# Side-chain preferences at the interface between a minibinder and a DUF11 domain

A phenylalanine projecting from a β-strand is the most distinctive feature of this site on a DUF11 domain-containing protein from Steroidobacteraceae. The surrounding surface combines arginine-bearing strands with proline-containing loops, and a helical minibinder of 92 residues is modelled across both.

Target sequence: MKSLVLVSAWLTTFATLAGATEAVELRTQLVAEVRETTGPAERPVFRLVPATRLSQGQVVYYTVRITNPTPVFANKVQVSQLIPANTTYLPGSAAGPGAEIEFSIDGGQSFGRPENLKQTDGTRAPPARYTHIRWTLENPLAPGATALARFRATFN

Starting binder: MKSMEELLAEVYKMAEEIFYVQPADLEEFKKKFKKLEKKFKKQYKKELKEAKSEERKKLLKAMFGYMKSQKEFVNAFSKEEEEEYEEYREEN

Computed backbone of the complex, before any changes:
């Protein structure tokens, strides 16, 4: 078992607010958790706990908390999140509240859906190449409100 | 009767709580969330009808959009957890 201390990093990601008439500064926080499973196999008990030590192959549950601390609505909220180092995005795991979800393979320079992300040889990029996830929220983020975006990744 | 703001706070709280609900209890959780959704929709219609400014109407519609977004999250997360739970049991 490799011992890697993952500091639960508060990653501040500046969200790009597309289409808004007013600039809105959002706050983001990345929370990393792992699932503990206890109890008998026929009736397991699942519990999420802070990710403090990771083993190769372990699934990490990431939550991106997106808060609008301002007194105005934030329209067309876009949030980009770096997929943590030494992890591989778990396909299909990204979720957000009413969100269009796109990925980057070029360090966040461009984003697309998985079927449209091509490597230089024309083949579809594998999840190991994904560098970022971007959520575009369909609904305005109200003043003082927090939205939750989620994904999972396997620790390499 | 709770305000839209109060009901929205409950929606947010439930969306966070689902992370800690046991898979065996997810059906009950979803039923509770559906009851909250019904209260939310009823209050929304009431406050939208009573709203006297466009600013209040916009805020109410944003809160309603939020409820819809959290419902989608709850449903997606529940489906993933139920599938993982069943896979775990089949393997062990």
């Amino acid at each position: 078992m490799k011992s890697l201390v993952l500091v639960s990093a508060w990653l501040t990601t500046f969200a790009t607010l597309a289409g808004a008439t007013e600039a809105v500064e959002l706050r983001t926080q990345l929370v990393a958790e792992v699932r503990e499973t206890t109890g008998p196999a026929e009736r397991p008990v699942f519990r999420l706990v802070p990710a403090t030590r990771l083993s190769q192959g372990q699934v990490v549950y990431y939550t991106v908390r997106i808060t609008n601390p301002t007194p105005v609505f934030a329209n067309k909220v876009q949030v980009s999140q770096l997929i943590p180092a030494n992890t591989t995005y778990l396909p299909g795991s990204a979720a957000g509240p009413g969100a269009e979800i796109e990925f980057s393979i070029d360090g966040g320079q461009s984003f697309g859906r998985p079927e449209n992300l091509k490597q230089t040889d024309g083949t579809r990029a594998p999840p190991a190449r994904y560098t970022h996830i971007r959520w575009t929220l369909e609904n305005p983020l109200a003043p003082g409100a927090t939205a939750l975006a989620r994904f999972r990744a396997t620790f390499n | 009767m709770k305000s839209m703001e109060e009901l929205l706070a409950e929606v947010y709280k439930m969306a966070e709580e689902i992370f800690y609900v046991q898979p065996a209890d997810l059906e009950e959780f979803k039923k509770k969330f559906k009851k909250l959704e019904k209260k939310f929709k009823k209050q929304y219609k009431k406050e939208l009808k009573e709203a006297k400014s466009e600013e209040r109407k916009k805020l109410l519609k944003a809160m309603f959009g939020y409820m819809k977004s959290q419902k989608e999250f709850v449903n997606a997360f529940s489906k993933e957890e139920e599938e993982e739970y069943e896979e775990y049991r089949e393997e062990n």

All structures are computed, and every statement about binding is a prediction drawn from a modelled interface, not a measurement. Each variant is made from, and compared with, the working design, meaning the best so far. Swaps always refer to the binder.

## The loop after helix 1 and the middle of helix 3

F19V shortens a loop residue whose ring rests on target T63 and R150. The variant scores below the working design and is set aside. It yields no reliable model of the complex, so lost packing or an altered loop shape can only be suggested as causes.

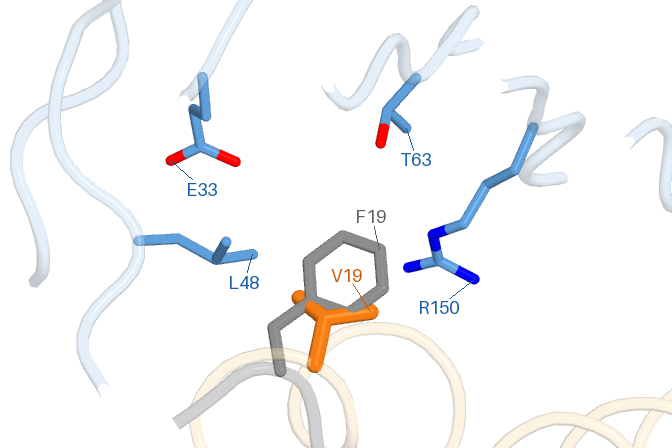
F19V, with the old side chain in gray, the new one in orange, and target E33, L48, T63 and R150 in blue. Throughout, dashed lines are the polar contacts of just the one model drawn; some don't hold up in repeat predictions, and the text doesn't count them.

E72I replaces a helix 3 glutamate that only grazes target G98. The swap is predicted to be neutral and is not retained. Isoleucine finds no consistent partner, suggesting that this position contributes little to the interface.

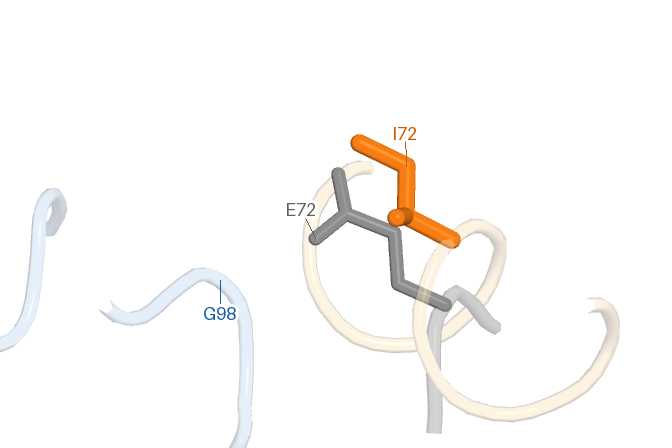
E72I beside target G98.

Y66I, on the same helix, removes a tyrosine that lies against target L141 and A147 and hydrogen-bonds to the A147 backbone. This variant is predicted to bind far more tightly and becomes the working design. I66 sits on target P140, while binder Y12 gains contact with target L141 and A142. A compact aliphatic group probably suits the proline ring and leaves room for Y12 to settle against the loop.

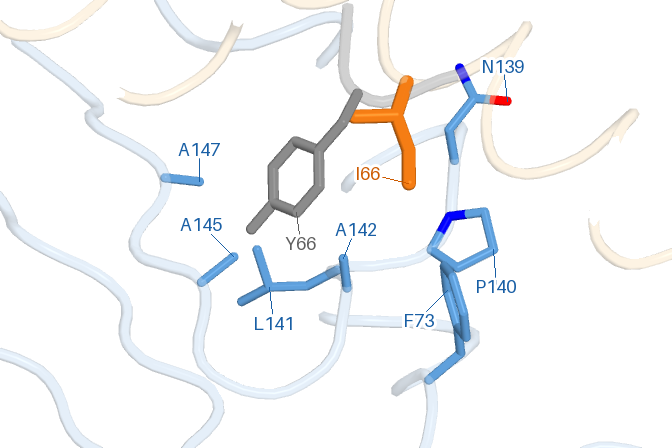
Y66I among target F73, P140, L141, A142 and A147.

## The arginine-bearing strands

E80W exchanges a helix 3 glutamate that lies along target R152 and forms a salt bridge with it. The variant scores level with the working design, which stays unchanged. Tryptophan still touches R152 and also covers target S93, A94 and A95, although binder S69 loses contact with target P97. The added surface may offset the missing charge pair.

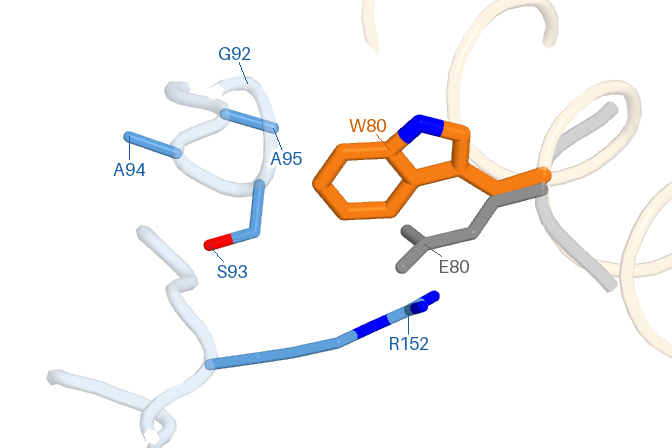
E80W with target S93, A94, A95 and R152.

E80Y replaces the same salt-bridging glutamate with tyrosine. This swap is expected to reduce affinity and is dropped. The ring meets target S93 and R152, binder E81 pairs with R152, and binder F73 gains contact with target G96. Unlike tryptophan, tyrosine does not reach target A94 or A95, so it may bury too little surface to compensate for the glutamate.

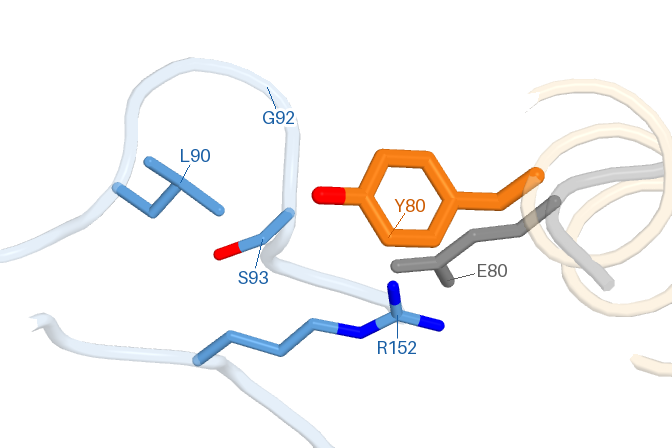
E80Y with target L90, G92, S93 and R152.

F19P and E84L are introduced together. In the working design, loop residue F19 contacts target T63, L148 and R150, while E84 on helix 3 forms salt bridges with target R35 and R152 and a hydrogen bond with target Y61. The pair scores far above the working design, and both swaps are carried forward. P19 touches target L148 and L84 rests on Y61. Binder E16 also gains packing against target T146, as does binder Y20 against target E33 and L48, while binder Y85 parts from target F46. Proline may stiffen the loop and leucine may suit the aromatic surface of Y61, but their contributions cannot be separated.

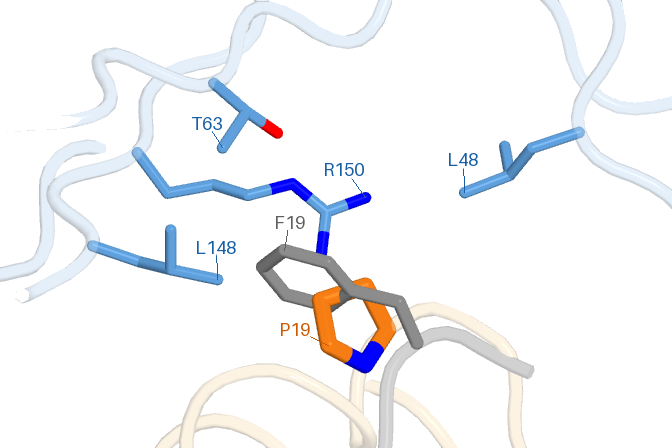
F19P, one swap of the pair, with target L48, T63, L148 and R150.

## Aromatic contacts and the target's loops

Another variant combines P23F and F73R. P23, in helix 2, meets target P44 and F46, and the binder's F73, in helix 3, covers target A95, G96, P97 and L148. The combination is predicted to be strongly deleterious and is discarded. No dependable bound arrangement emerges. Arginine would bring charge onto a largely nonpolar patch, and phenylalanine might crowd target F46, but either or both could be responsible.

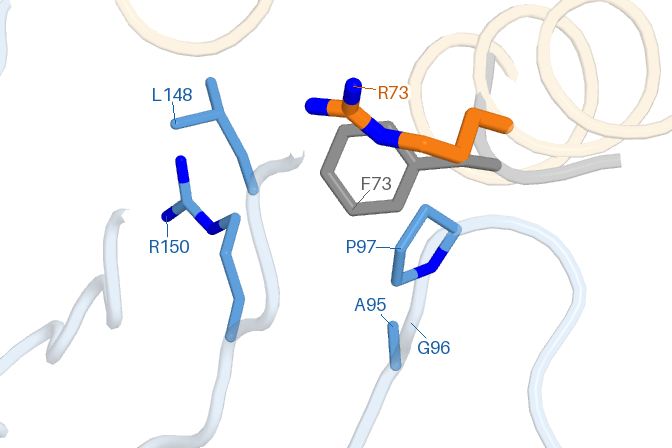
Binder F73R, one swap of the pair, with target A95, G96, P97, L148 and R150.

Y12I alters a helix 1 tyrosine that contacts target L141, A142 and A145 and hydrogen-bonds to the A142 backbone. The variant is predicted to bind much more weakly, so tyrosine stays. The binder again cannot be placed with confidence. Isoleucine lacks both the reach and the hydroxyl of tyrosine, and plausibly fails to hold this loop.

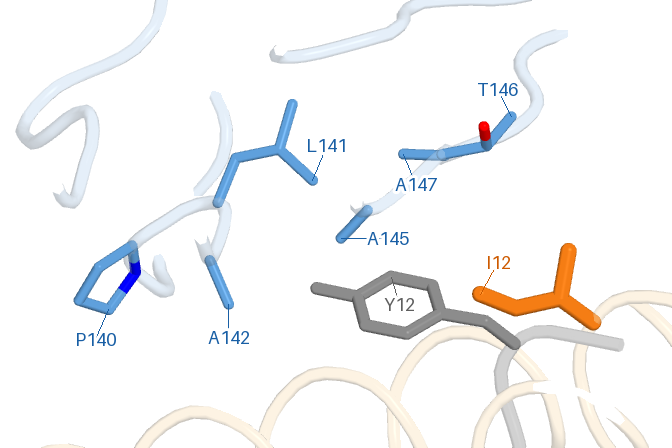
Y12I near target L141, A142 and A145.

A62I enlarges a helix 3 alanine that touches target P140. Predicted affinity is essentially unchanged, and alanine is kept. Isoleucine reaches the target's F73 as well as P140, while contacts shift around the distant binder Y85 and Y88. The extra packing evidently brings no net benefit.

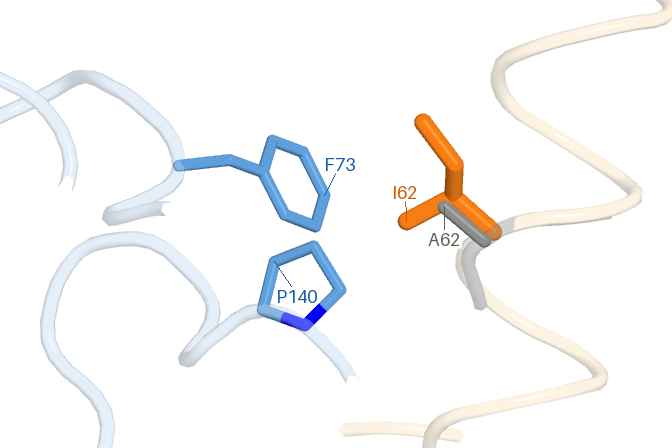
A62I with target F73 and P140.

## The end of helix 3

Y88S removes a ring that lies against target T37, A41 and P44 and hydrogen-bonds to the backbone of target G39. The swap is predicted to be neutral and is not adopted. S88 and binder Y85 both pick up target F46, which may make up for the loss.

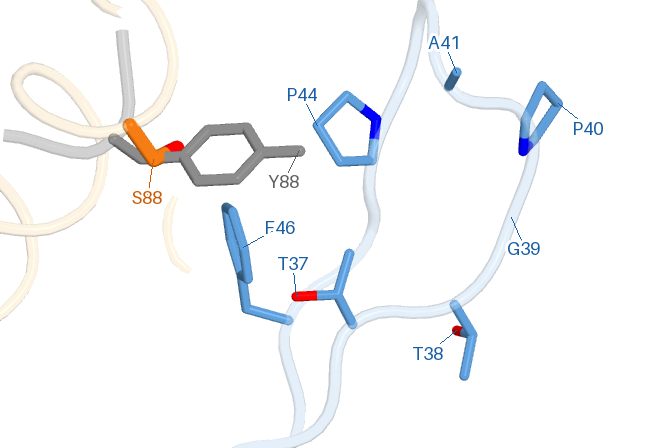
Y88S with target T37, G39, A41, P44 and F46.

R89Y changes the neighbouring arginine, which contacts target A41. The variant scores about the same as the working design and does not replace it. Tyrosine meets target E42 and P44 and hydrogen-bonds to the E42 backbone. Binder Y85 and Y88 gain target F46, but Y88 releases target G39 and A41. This end of the helix seems able to trade one set of contacts for another.

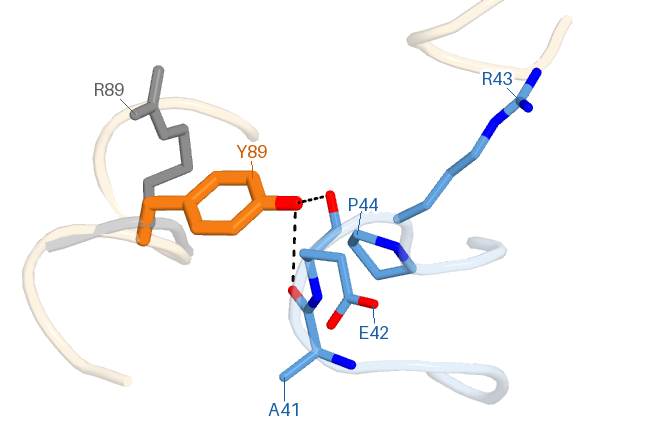
R89Y beside target A41, E42, R43 and P44.

## Along the binding face of helix 3

I66W places tryptophan where isoleucine rests on target F73 and P140. The swap is expected to reduce affinity sharply, and I66 remains. Tryptophan spreads across target P97, L137, N139, P140, L141 and A147 and hydrogen-bonds to the P140 backbone. However, binder G65 and S69 lose their hydrogen bonds to N139, and binder F73 loses target G96. The bulky ring probably makes its contacts at its neighbours' expense, consistent with the preference for isoleucine over tyrosine here.

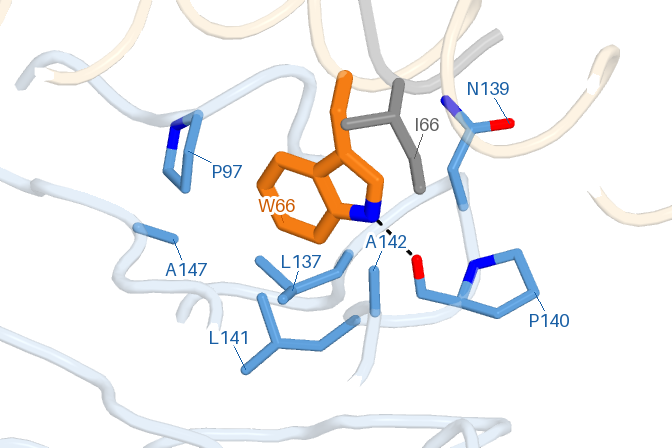
I66W among target P97, L137, N139, P140, L141 and A147.

F77I replaces a phenylalanine lying against target R150. The change is predicted to be beneficial and enters the working design. Isoleucine keeps that contact, and binder E80 gains a salt bridge to R150, perhaps because the smaller side chain improves access to the arginine. Other shifts complicate this reading: binder E81 loses its salt bridge to target R35, binder Y85 regains target F46, and the hydrogen bond from binder Y88 moves from target G39 to A41.

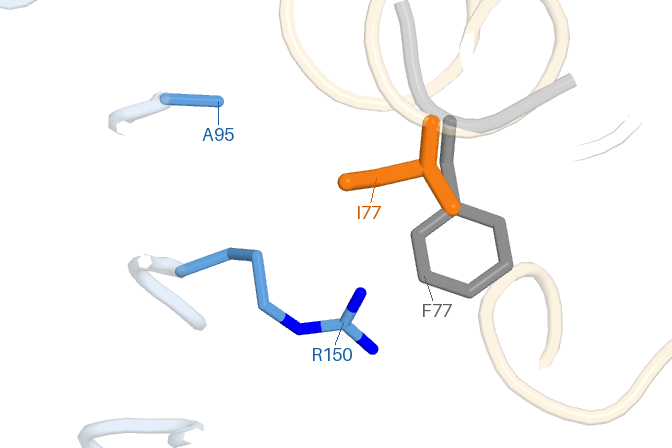
F77I with target A95 and R150.

F73I removes the binder ring that now spans target A95, G96, P97, L148, A149 and R150. The variant scores on a par with the working design, so phenylalanine is retained. Isoleucine still covers A95 through P97 and L148, suggesting that an aliphatic group suffices on this patch. Gains elsewhere, including a salt bridge from binder E80 to target R35, may balance packing lost by binder E16, S69 and I77.

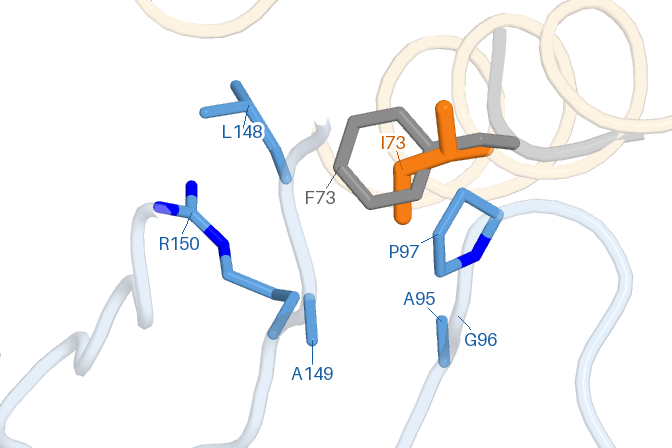
Binder F73I with target A95, G96, P97, L148, A149 and R150.

E81R reverses the charge of a residue that now only brushes target R35. No appreciable change in affinity is expected, and the swap is left out. Arginine hydrogen-bonds to the backbone of target F46, and binder E80 gains contact with target Y61. With no salt bridge at stake, position 81 appears to accept either charge.

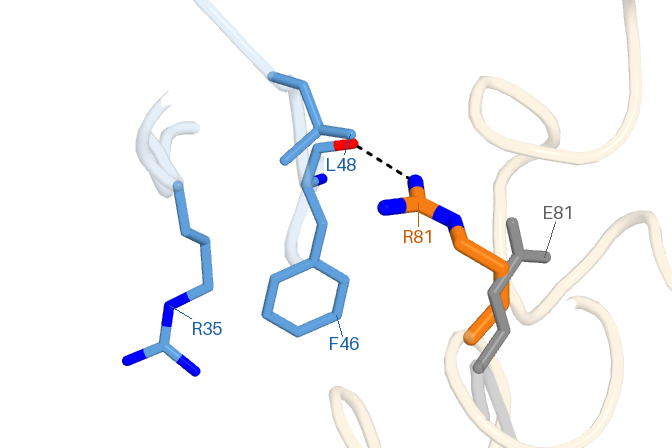
E81R with target R35, F46 and L48.

## The interface as a whole

The best design carries F19P, Y66I, F77I and E84L. It is predicted to bind far more tightly than the start, and its interface is modelled with confidence.

Final binder: MKSMEELLAEVYKMAEEIPYVQPADLEEFKKKFKKLEKKFKKQYKKELKEAKSEERKKLLKAMFGIMKSQKEFVNAISKEEEELYEEYREEN

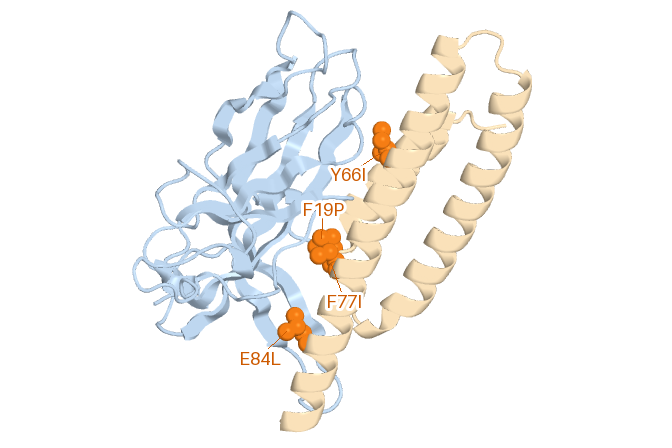
The final complex, with the target in pale blue, the binder in pale orange and side chains that differ from the start as orange spheres.

Around the target loop from N139 to A142, the predictions favor tyrosine at binder position 12 and a compact hydrophobic residue at 66, with binder G65 and S69 free to hydrogen-bond to N139. Over the target's A95 to P97 patch, binder position 73 does equally well with phenylalanine or isoleucine. On the strands, they favor isoleucine at 77 alongside binder E80, which pairs with target R150 and R152, and the combination of proline at 19 with leucine at 84. Binder E16, Y20 and Q22 supply polar contacts to target R65, E33 and the F46 backbone, respectively, although no swap tests them. Binder P23, Y85 and Y88 gather around F46 itself.

The predictions argue against large aromatics at binder position 66, isoleucine at 12, valine at 19, tyrosine at 80, and P23F combined with F73R. Positions 62, 72, 81, 88 and 89 are indifferent to the swaps tried. Overall, the models favor side chains that fit their own patch while preserving their neighbours' interactions, even over larger ones that touch more of the target.